# Mutating a nanobody against an ArsR-family regulator

The starting design is a 113-residue nanobody (VHH) set against an ArsR-family transcriptional regulator from Leptonema illini, possibly just one domain of that protein.

Target sequence: MFAFLEGLKSMGVPKTEEFNRQQNELAAMARALASPSRVAILEFIYDRDNCTCSEIVDRLPLAQATISRHLKELKENGLIEGRASGTSVLYSINRKKWDLCRARFERFFRR

Starting nanobody: DVQLQASGGGSVQAGGSLRLSCVASQNLDLFTSVGWYRQVPGSQRERVALIGYDATFYAGSVEGRFTISRDNAKNSIYLQMNNLKPEDSAVYYCRAIGRKDYWGQGTQVTVSS

Predicted complex (target, then binder):
Amino acid sequence: MFAFLEGLKSMGVPKTEEFNRQQNELAAMARALASPSRVAILEFIYDRDNCTCSEIVDRLPLAQATISRHLKELKENGLIEGRASGTSVLYSINRKKWDLCRARFERFFRR
Amino acid sequence: DVQLQASGGGSVQAGGSLRLSCVASQNLDLFTSVGWYRQVPGSQRERVALIGYDATFYAGSVEGRFTISRDNAKNSIYLQMNNLKPEDSAVYYCRAIGRKDYWGQGTQVTVSS
């Protein structure tokens, strides 16, 4: 699939489709970070690794339902991963997505 | 390393008030959240009140009766406990949460009917 799209770009197809996708991807990354609660959760997971929802709930000034919703949002955005361990899910940073986000924001702010 | 010194526990009759204090050896702004937990013998420590960036949490059983606050100039965290009930009797611990968890020593709160 990607090879086909790369071929179209090589054939002189206008870059408006590629440009709009990059703008939308950056905006989605920004939306994932546009909550102090989600930032705090991300920092906690980055520092501790392999965290359960209950471990996060125990340490942040947020209700369990709020933390559960934010974890779902961060996982759907790809910034964190979940791995089954018994009856719990262990959360960790998606390193590939984290590095991509860093590179995209760095490029944006170096204009 | 971070050290936390808790004080202010004691005995009081139901309906009374107590104020717990916790002094940290470092600036409170270094922590994601700080607050109070309590433990009744035979149970796990439970979250009572936490204060962080823009959020404050209270356990449902204490909401409206307890108030957490902080004084950054004194590196201090407070728990004002009003209208105390016998079920509030526990050892209370302060905690600071940053890259690591730091616990103070407990202070006993005993509420008699």

Positions run sequentially along each chain, without antibody-specific numbering. All structures and binding effects here are computed, not measured.

The nanobody sits where a target helix ends in V57, D58 and R59 and runs into a loop through L60, P61 and L62. Its framework residues Y37 and R47, with S33 of CDR1, hydrogen-bond to the backbone of this stretch. CDR2 covers the target's P61, while CDR3 meets the target's charged D47, R48, D58 and R59.

Each trial alters the baseline, meaning the best design so far. Mutations are carried forward only when they improve on it.

## Trial 1: L to W at position 50

The binder's L50, in CDR2, rests against the target's R59, L60 and P61. With tryptophan here, predicted affinity falls sharply relative to the baseline. The variant has no reliable placement on the target, perhaps because the large, rigid indole cannot fit where leucine does.

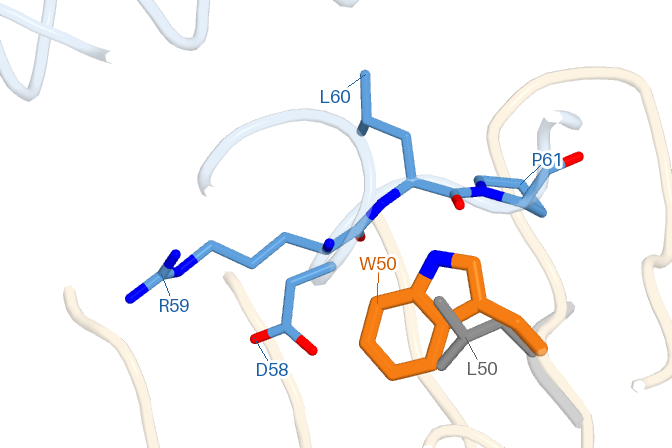
L to W at position 50, overlaid on the baseline pose, with the old side chain gray, the new one orange and target residues D58 to P61 blue. Here and below, any dashes link polar atoms that lie close in one sampled model; the discussion ignores those that don't recur across predictions.

## Trial 2: I to L at position 97

In CDR3, I97 lies against the target's R59. The leucine variant comes out behind the baseline in computed affinity. L97 still meets R59, but the binder's R99 loses its backbone hydrogen bond to the target's R48, and the binder's D101 no longer nestles against R59. Moving the side chain's branch point may shift the surrounding loop.

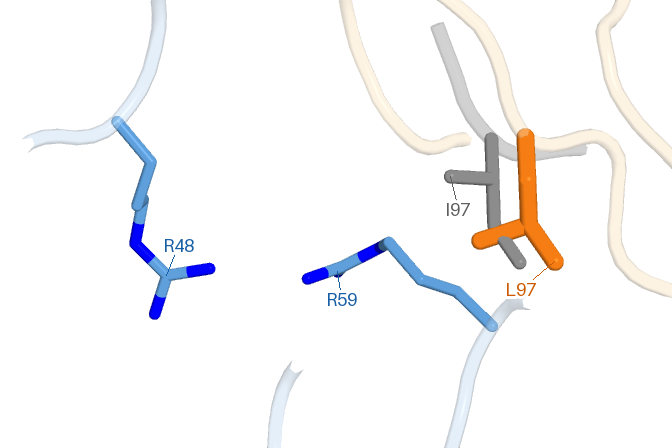
I to L at position 97, with the target's R48 and R59.

## Trial 3: S to D at position 33

The binder's S33 hydrogen-bonds to the backbone of the target's R59. Aspartate is predicted to be strongly affinity-lowering. No dependable pose emerges. An acid might seem a natural partner for arginine, but serine's partner is the backbone, and a carboxylate probably cannot replace a small hydroxyl that can donate a hydrogen bond.

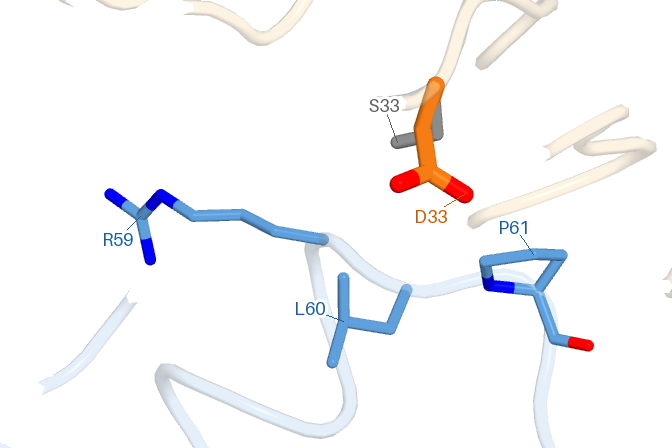
S to D at position 33, overlaid on the baseline pose, with the target's R59, L60 and P61.

## Trial 4: G to S at position 98 and D to S at position 101

The backbone of the binder's G98 hydrogen-bonds to the target's R48, and its D101 forms salt bridges with the target's R48 and R59. Judged against the baseline, the two serines confer diminished binding in the model. The backbone bond from position 98 moves to R59, S101 only grazes R59, and the binder's R99 loses its bond to R48. The missing salt bridges are a plausible cause, though the two mutations cannot be separated.

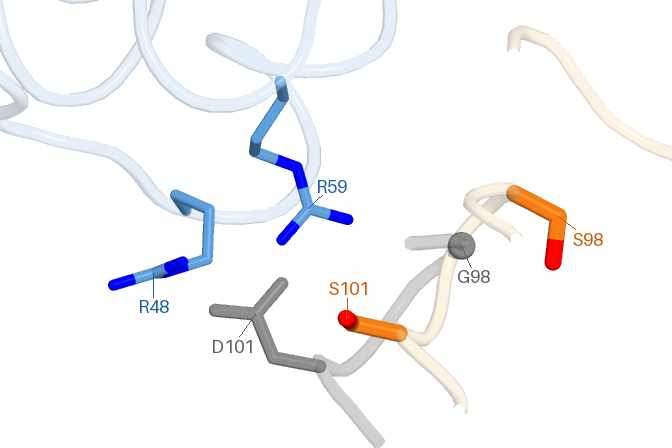
G to S at position 98 and D to S at position 101, with the target's R48 and R59.

## Trial 5: R to K at position 95

The binder's R95 forms a salt bridge with the target's D58, but also lies near the target's positively charged R59. The lysine variant looks like a worse binder in the prediction. K95 loses the bridge and remains near R59, so it seems to keep the repulsion without the compensating attraction.

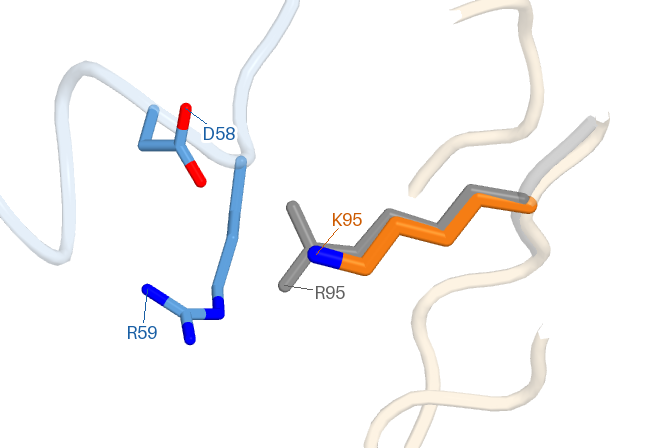
R to K at position 95, with the target's D58 and R59.

## Trial 6: D to K at position 101

The binder's D101 pairs with the target's R48 and R59. Following the change to lysine, computed affinity decreases steeply. The model cannot settle on a bound arrangement, as might be expected when a positive charge replaces an acid between arginines.

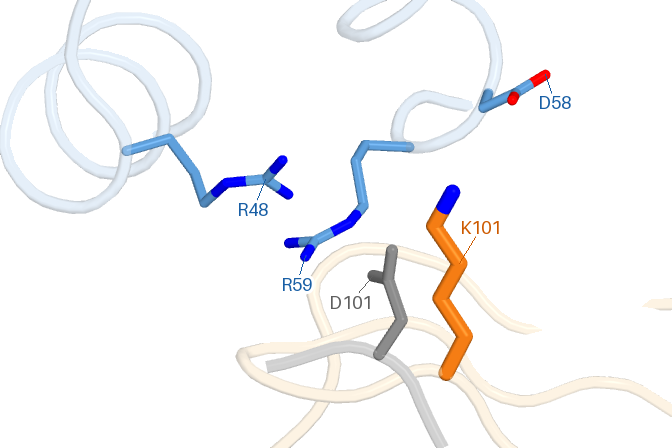
D to K at position 101, with the target's R48, D58 and R59.

## Trial 7: F to Y at position 57

In CDR2, F57 leans on the target's P61. The tyrosine variant comes out about even with the baseline in predicted affinity, so phenylalanine stays. Y57 makes the same contact. Aromatic faces pair well with proline rings, and the added hydroxyl appears to contribute little.

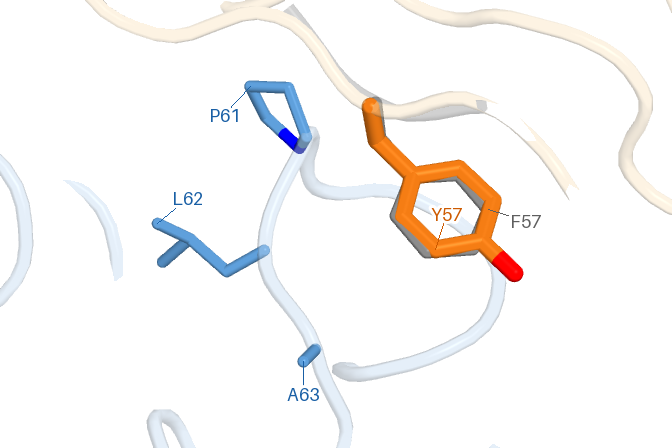
F to Y at position 57, with the target's P61, L62 and A63.

## Trial 8: S to A at position 33 and L to Y at position 50

The binder's S33 bonds to the backbone of the target's R59, and its L50 covers the target's R59 to P61. The double mutation is modelled as strongly affinity-lowering. Its position on the target is uncertain. Alanine removes the hydroxyl, while tyrosine adds bulk where tryptophan already fares badly, so either could be responsible.

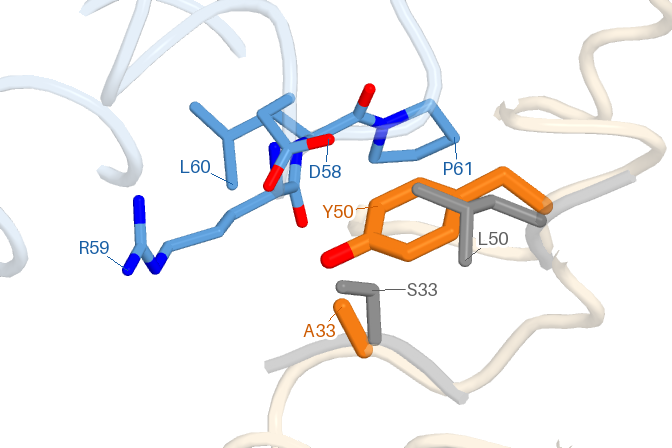
S to A at position 33 and L to Y at position 50, overlaid on the baseline pose, with target residues D58 to P61.

## Trial 9: I to L at position 51 and G to Y at position 98

The binder's I51 only brushes the target's P61, whereas G98 makes a backbone hydrogen bond to the target's R48. Together the mutations confer weaker predicted binding than the baseline. L51 remains marginal. Y98 gives up the bond and hardly reaches the target's D47 and R48, although the binder's I97 gains contact with the target's F44. The loop may need glycine's flexibility, but this pair does not isolate that effect.

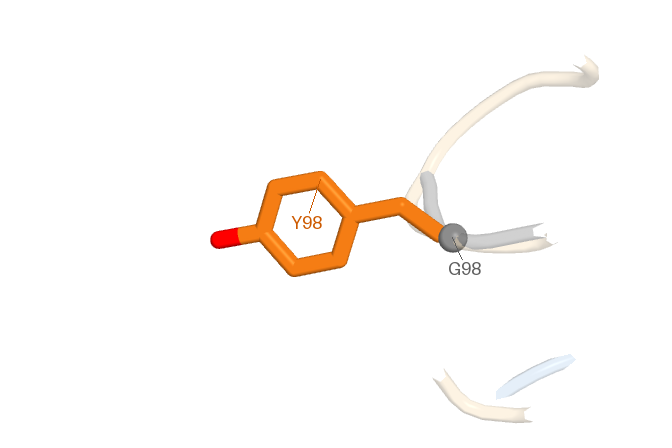
G to Y at position 98, with no target residue near enough to be drawn.

## Trial 10: A to H at position 55 and G to L at position 98

The binder's A55 touches the target's P61, and G98 bonds through its backbone to the target's R48. This variant looks like a poorer binder than the baseline in the computation. No trustworthy pose is available to explain why. Both mutations enlarge small residues, so crowding is possible at either site.

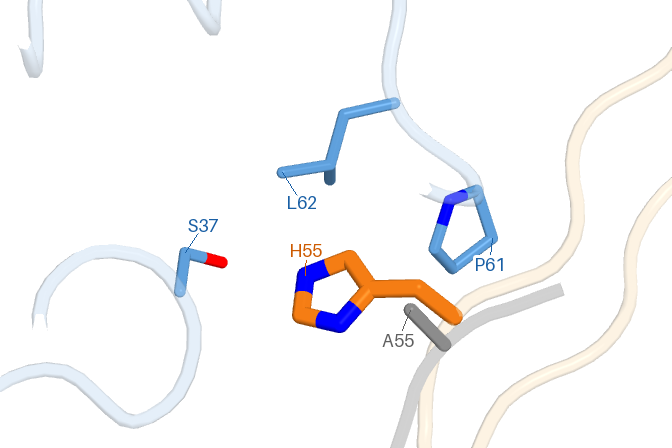
A to H at position 55, with the target's S37, P61 and L62.

## Trial 11: S to Y at position 33 and I to D at position 97

Both original binder residues meet the target's R59, S33 through a hydrogen bond and I97 through packing. With tyrosine and aspartate in their places, predicted affinity drops far below the baseline. The binding mode is unresolved. A ring may crowd serine's site, and an acid removes isoleucine's nonpolar surface, but their shares of the loss are unknown.

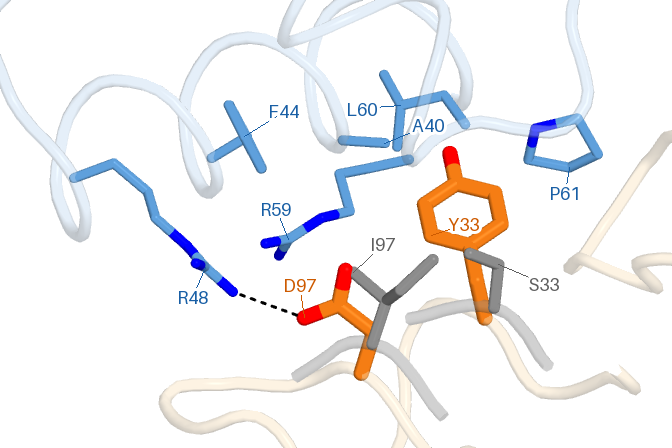
S to Y at position 33 and I to D at position 97, with target residues including F44, R48, R59 and L60.

## Trial 12: G to Y at position 52

The binder's G52 makes only glancing contact with the target's P61. The tyrosine variant comes out behind in modelled affinity. Y52 does settle against the target's L60 and P61. However, the binder's S33 loses its bond to the target's R59, and the binder's R47 loses its hold on the target's V57. The ring seems to gain its contacts by displacing more valuable ones.

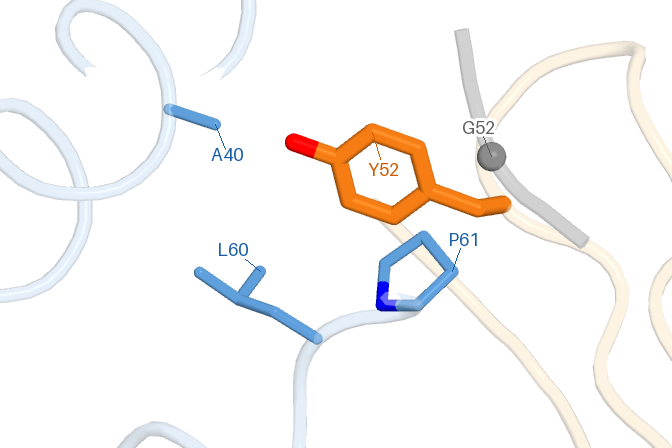
G to Y at position 52, with the target's A40, L60 and P61.

## Trial 13: R to G at position 95

The binder's R95 bridges to the target's D58 while sitting close to the target's R59. Glycine is predicted to be affinity-enhancing, and this variant becomes the baseline. G95 has no lasting target contact, but the binder's R47 now lies against D58 and its I97 reaches the target's F44. Lysine and glycine both lose the salt bridge, yet only glycine removes the positive charge and frees space. That relief probably outweighs the bridge.

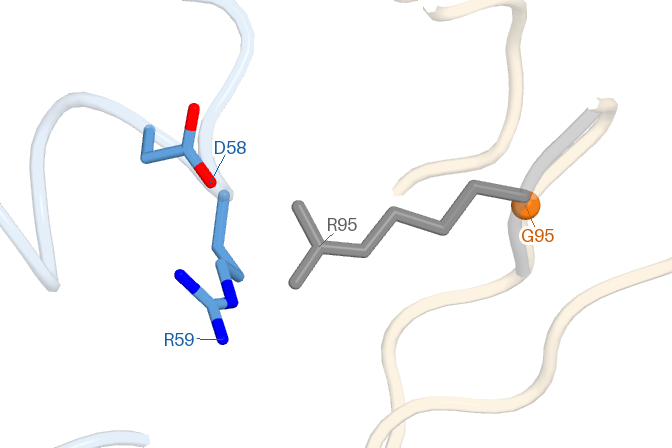
R to G at position 95, with the target's D58 and R59.

## Trial 14: L to T at position 50

The binder's L50 sits over the target loop at L60 and P61. Judged against the new baseline, threonine confers greatly diminished predicted binding. No convincing pose is found. Since both a larger residue and a smaller, more polar one fare badly, the site appears to need leucine's particular size and nonpolar shape.

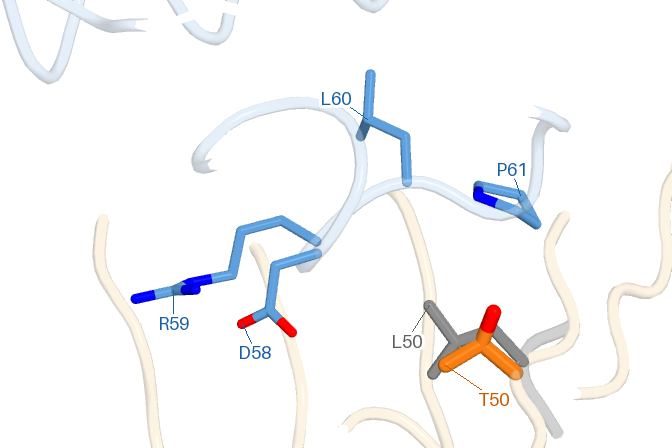
L to T at position 50, with target residues D58 to P61.

## Trial 15: K to W at position 100

In CDR3, K100 just skims the target's R48. The tryptophan variant looks like neither a better nor a worse binder in the model, and lysine stays. W100 is equally peripheral, which may explain the tolerance. The binder's Y37 gains packing and its R45 a salt bridge, both with the target's D58, without a clear net benefit.

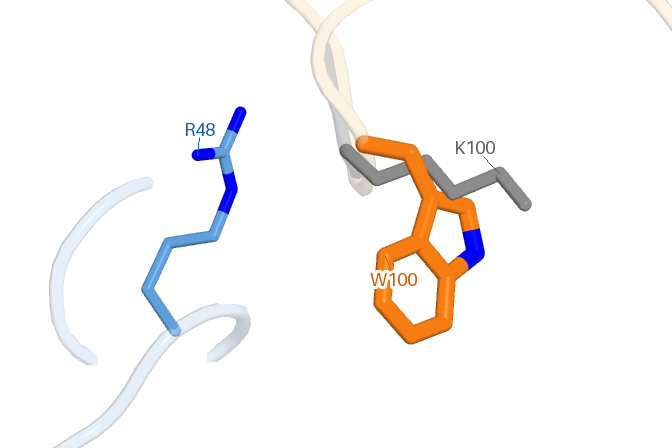
K to W at position 100, with the target's R48.

## Trial 16: T to N at position 56 and F to W at position 57

The binder's T56 scarcely meets the target's P61, while F57 rests on it. Following both mutations, predicted affinity increases, and the pair joins G95 in the baseline. N56 makes no persistent contact, but W57 spans the target's P61 and L62. The binder's T32 now touches the target's A40 and hydrogen-bonds to its E43, and the binder's Y53 meets the target's P36. Meanwhile, the binder's S33 and A55 slip off P61, and its L50 leaves the target's R59. The broader ring may encourage this reseating, though neither mutation is tested alone.

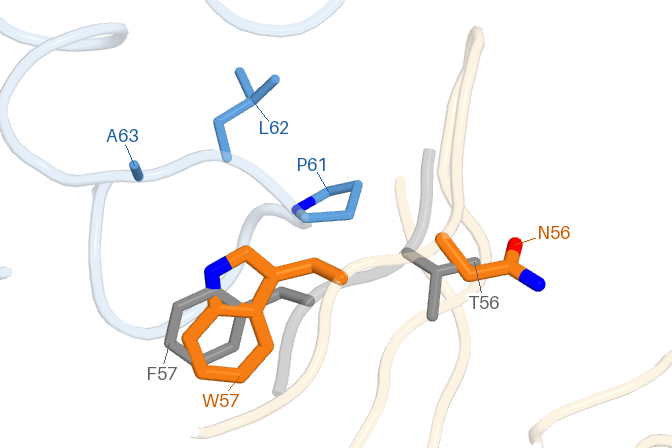
T to N at position 56 and F to W at position 57, with the target's P61, L62 and A63.

## Trial 17: S to E at position 33

In this baseline, the binder's S33 bonds to the backbone of the target's R59 and lies against the target's L60. The glutamate variant comes out far behind in computed affinity and is not kept. It cannot be placed reliably. As with aspartate, the likely trouble is a larger, charged group in a spot suited to a small hydroxyl.

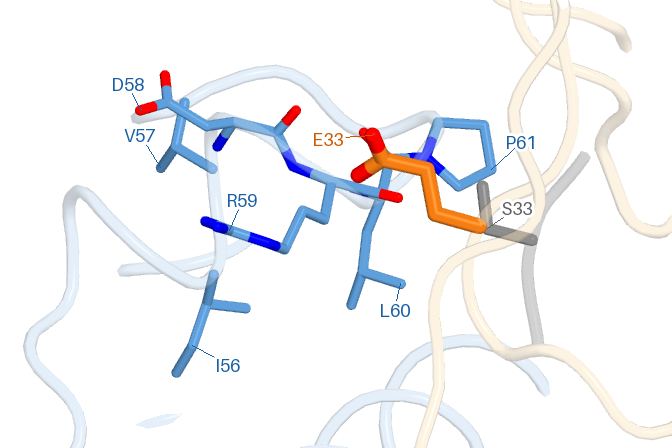
S to E at position 33, overlaid on the baseline pose, with target residues I56 to P61.

## The final design and what the target wants

The best design carries R to G at position 95, T to N at position 56 and F to W at position 57. It is predicted to bind far better than the starting nanobody, with moderate confidence in the modelled interface.

Final nanobody: DVQLQASGGGSVQAGGSLRLSCVASQNLDLFTSVGWYRQVPGSQRERVALIGYDANWYAGSVEGRFTISRDNAKNSIYLQMNNLKPEDSAVYYCGAIGRKDYWGQGTQVTVSS

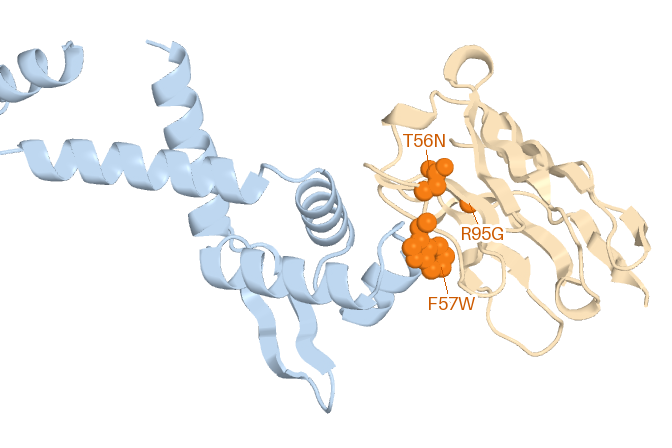
The whole final complex, with the target pale blue, the binder pale orange and the side chains that differ from the start as orange spheres.

The predictions favor a binder that hydrogen-bonds to the target's backbone from V57 to L62, using a small serine at position 33 and the framework's Y37 and R47, neither of which is varied here. Over the target's L60, P61 and L62, they favor leucine at binder position 50 and an aromatic at 57, with tryptophan alongside N56 doing best. The binder's T32 and Y53 extend the interface onto the target's helical P36, A40 and E43.

In CDR3, the predictions favor isoleucine at 97 against the target's F44 and R59, and an acid at 101 between the target's R48 and R59. Glycine at 98 is the safer choice, although every replacement comes with another mutation. In the final model, the backbone of binder residues 98 to 100 bonds to the target's R48, and the binder's R99 forms a salt bridge with the target's D47.

The predicted liabilities are acids at binder position 33, a bulky ring at 50 or 52, a small polar residue at 50, and positive charge at 95 or 101, near the target's R59. At 95, the predictions favor having no side chain at all, even at the cost of a salt bridge.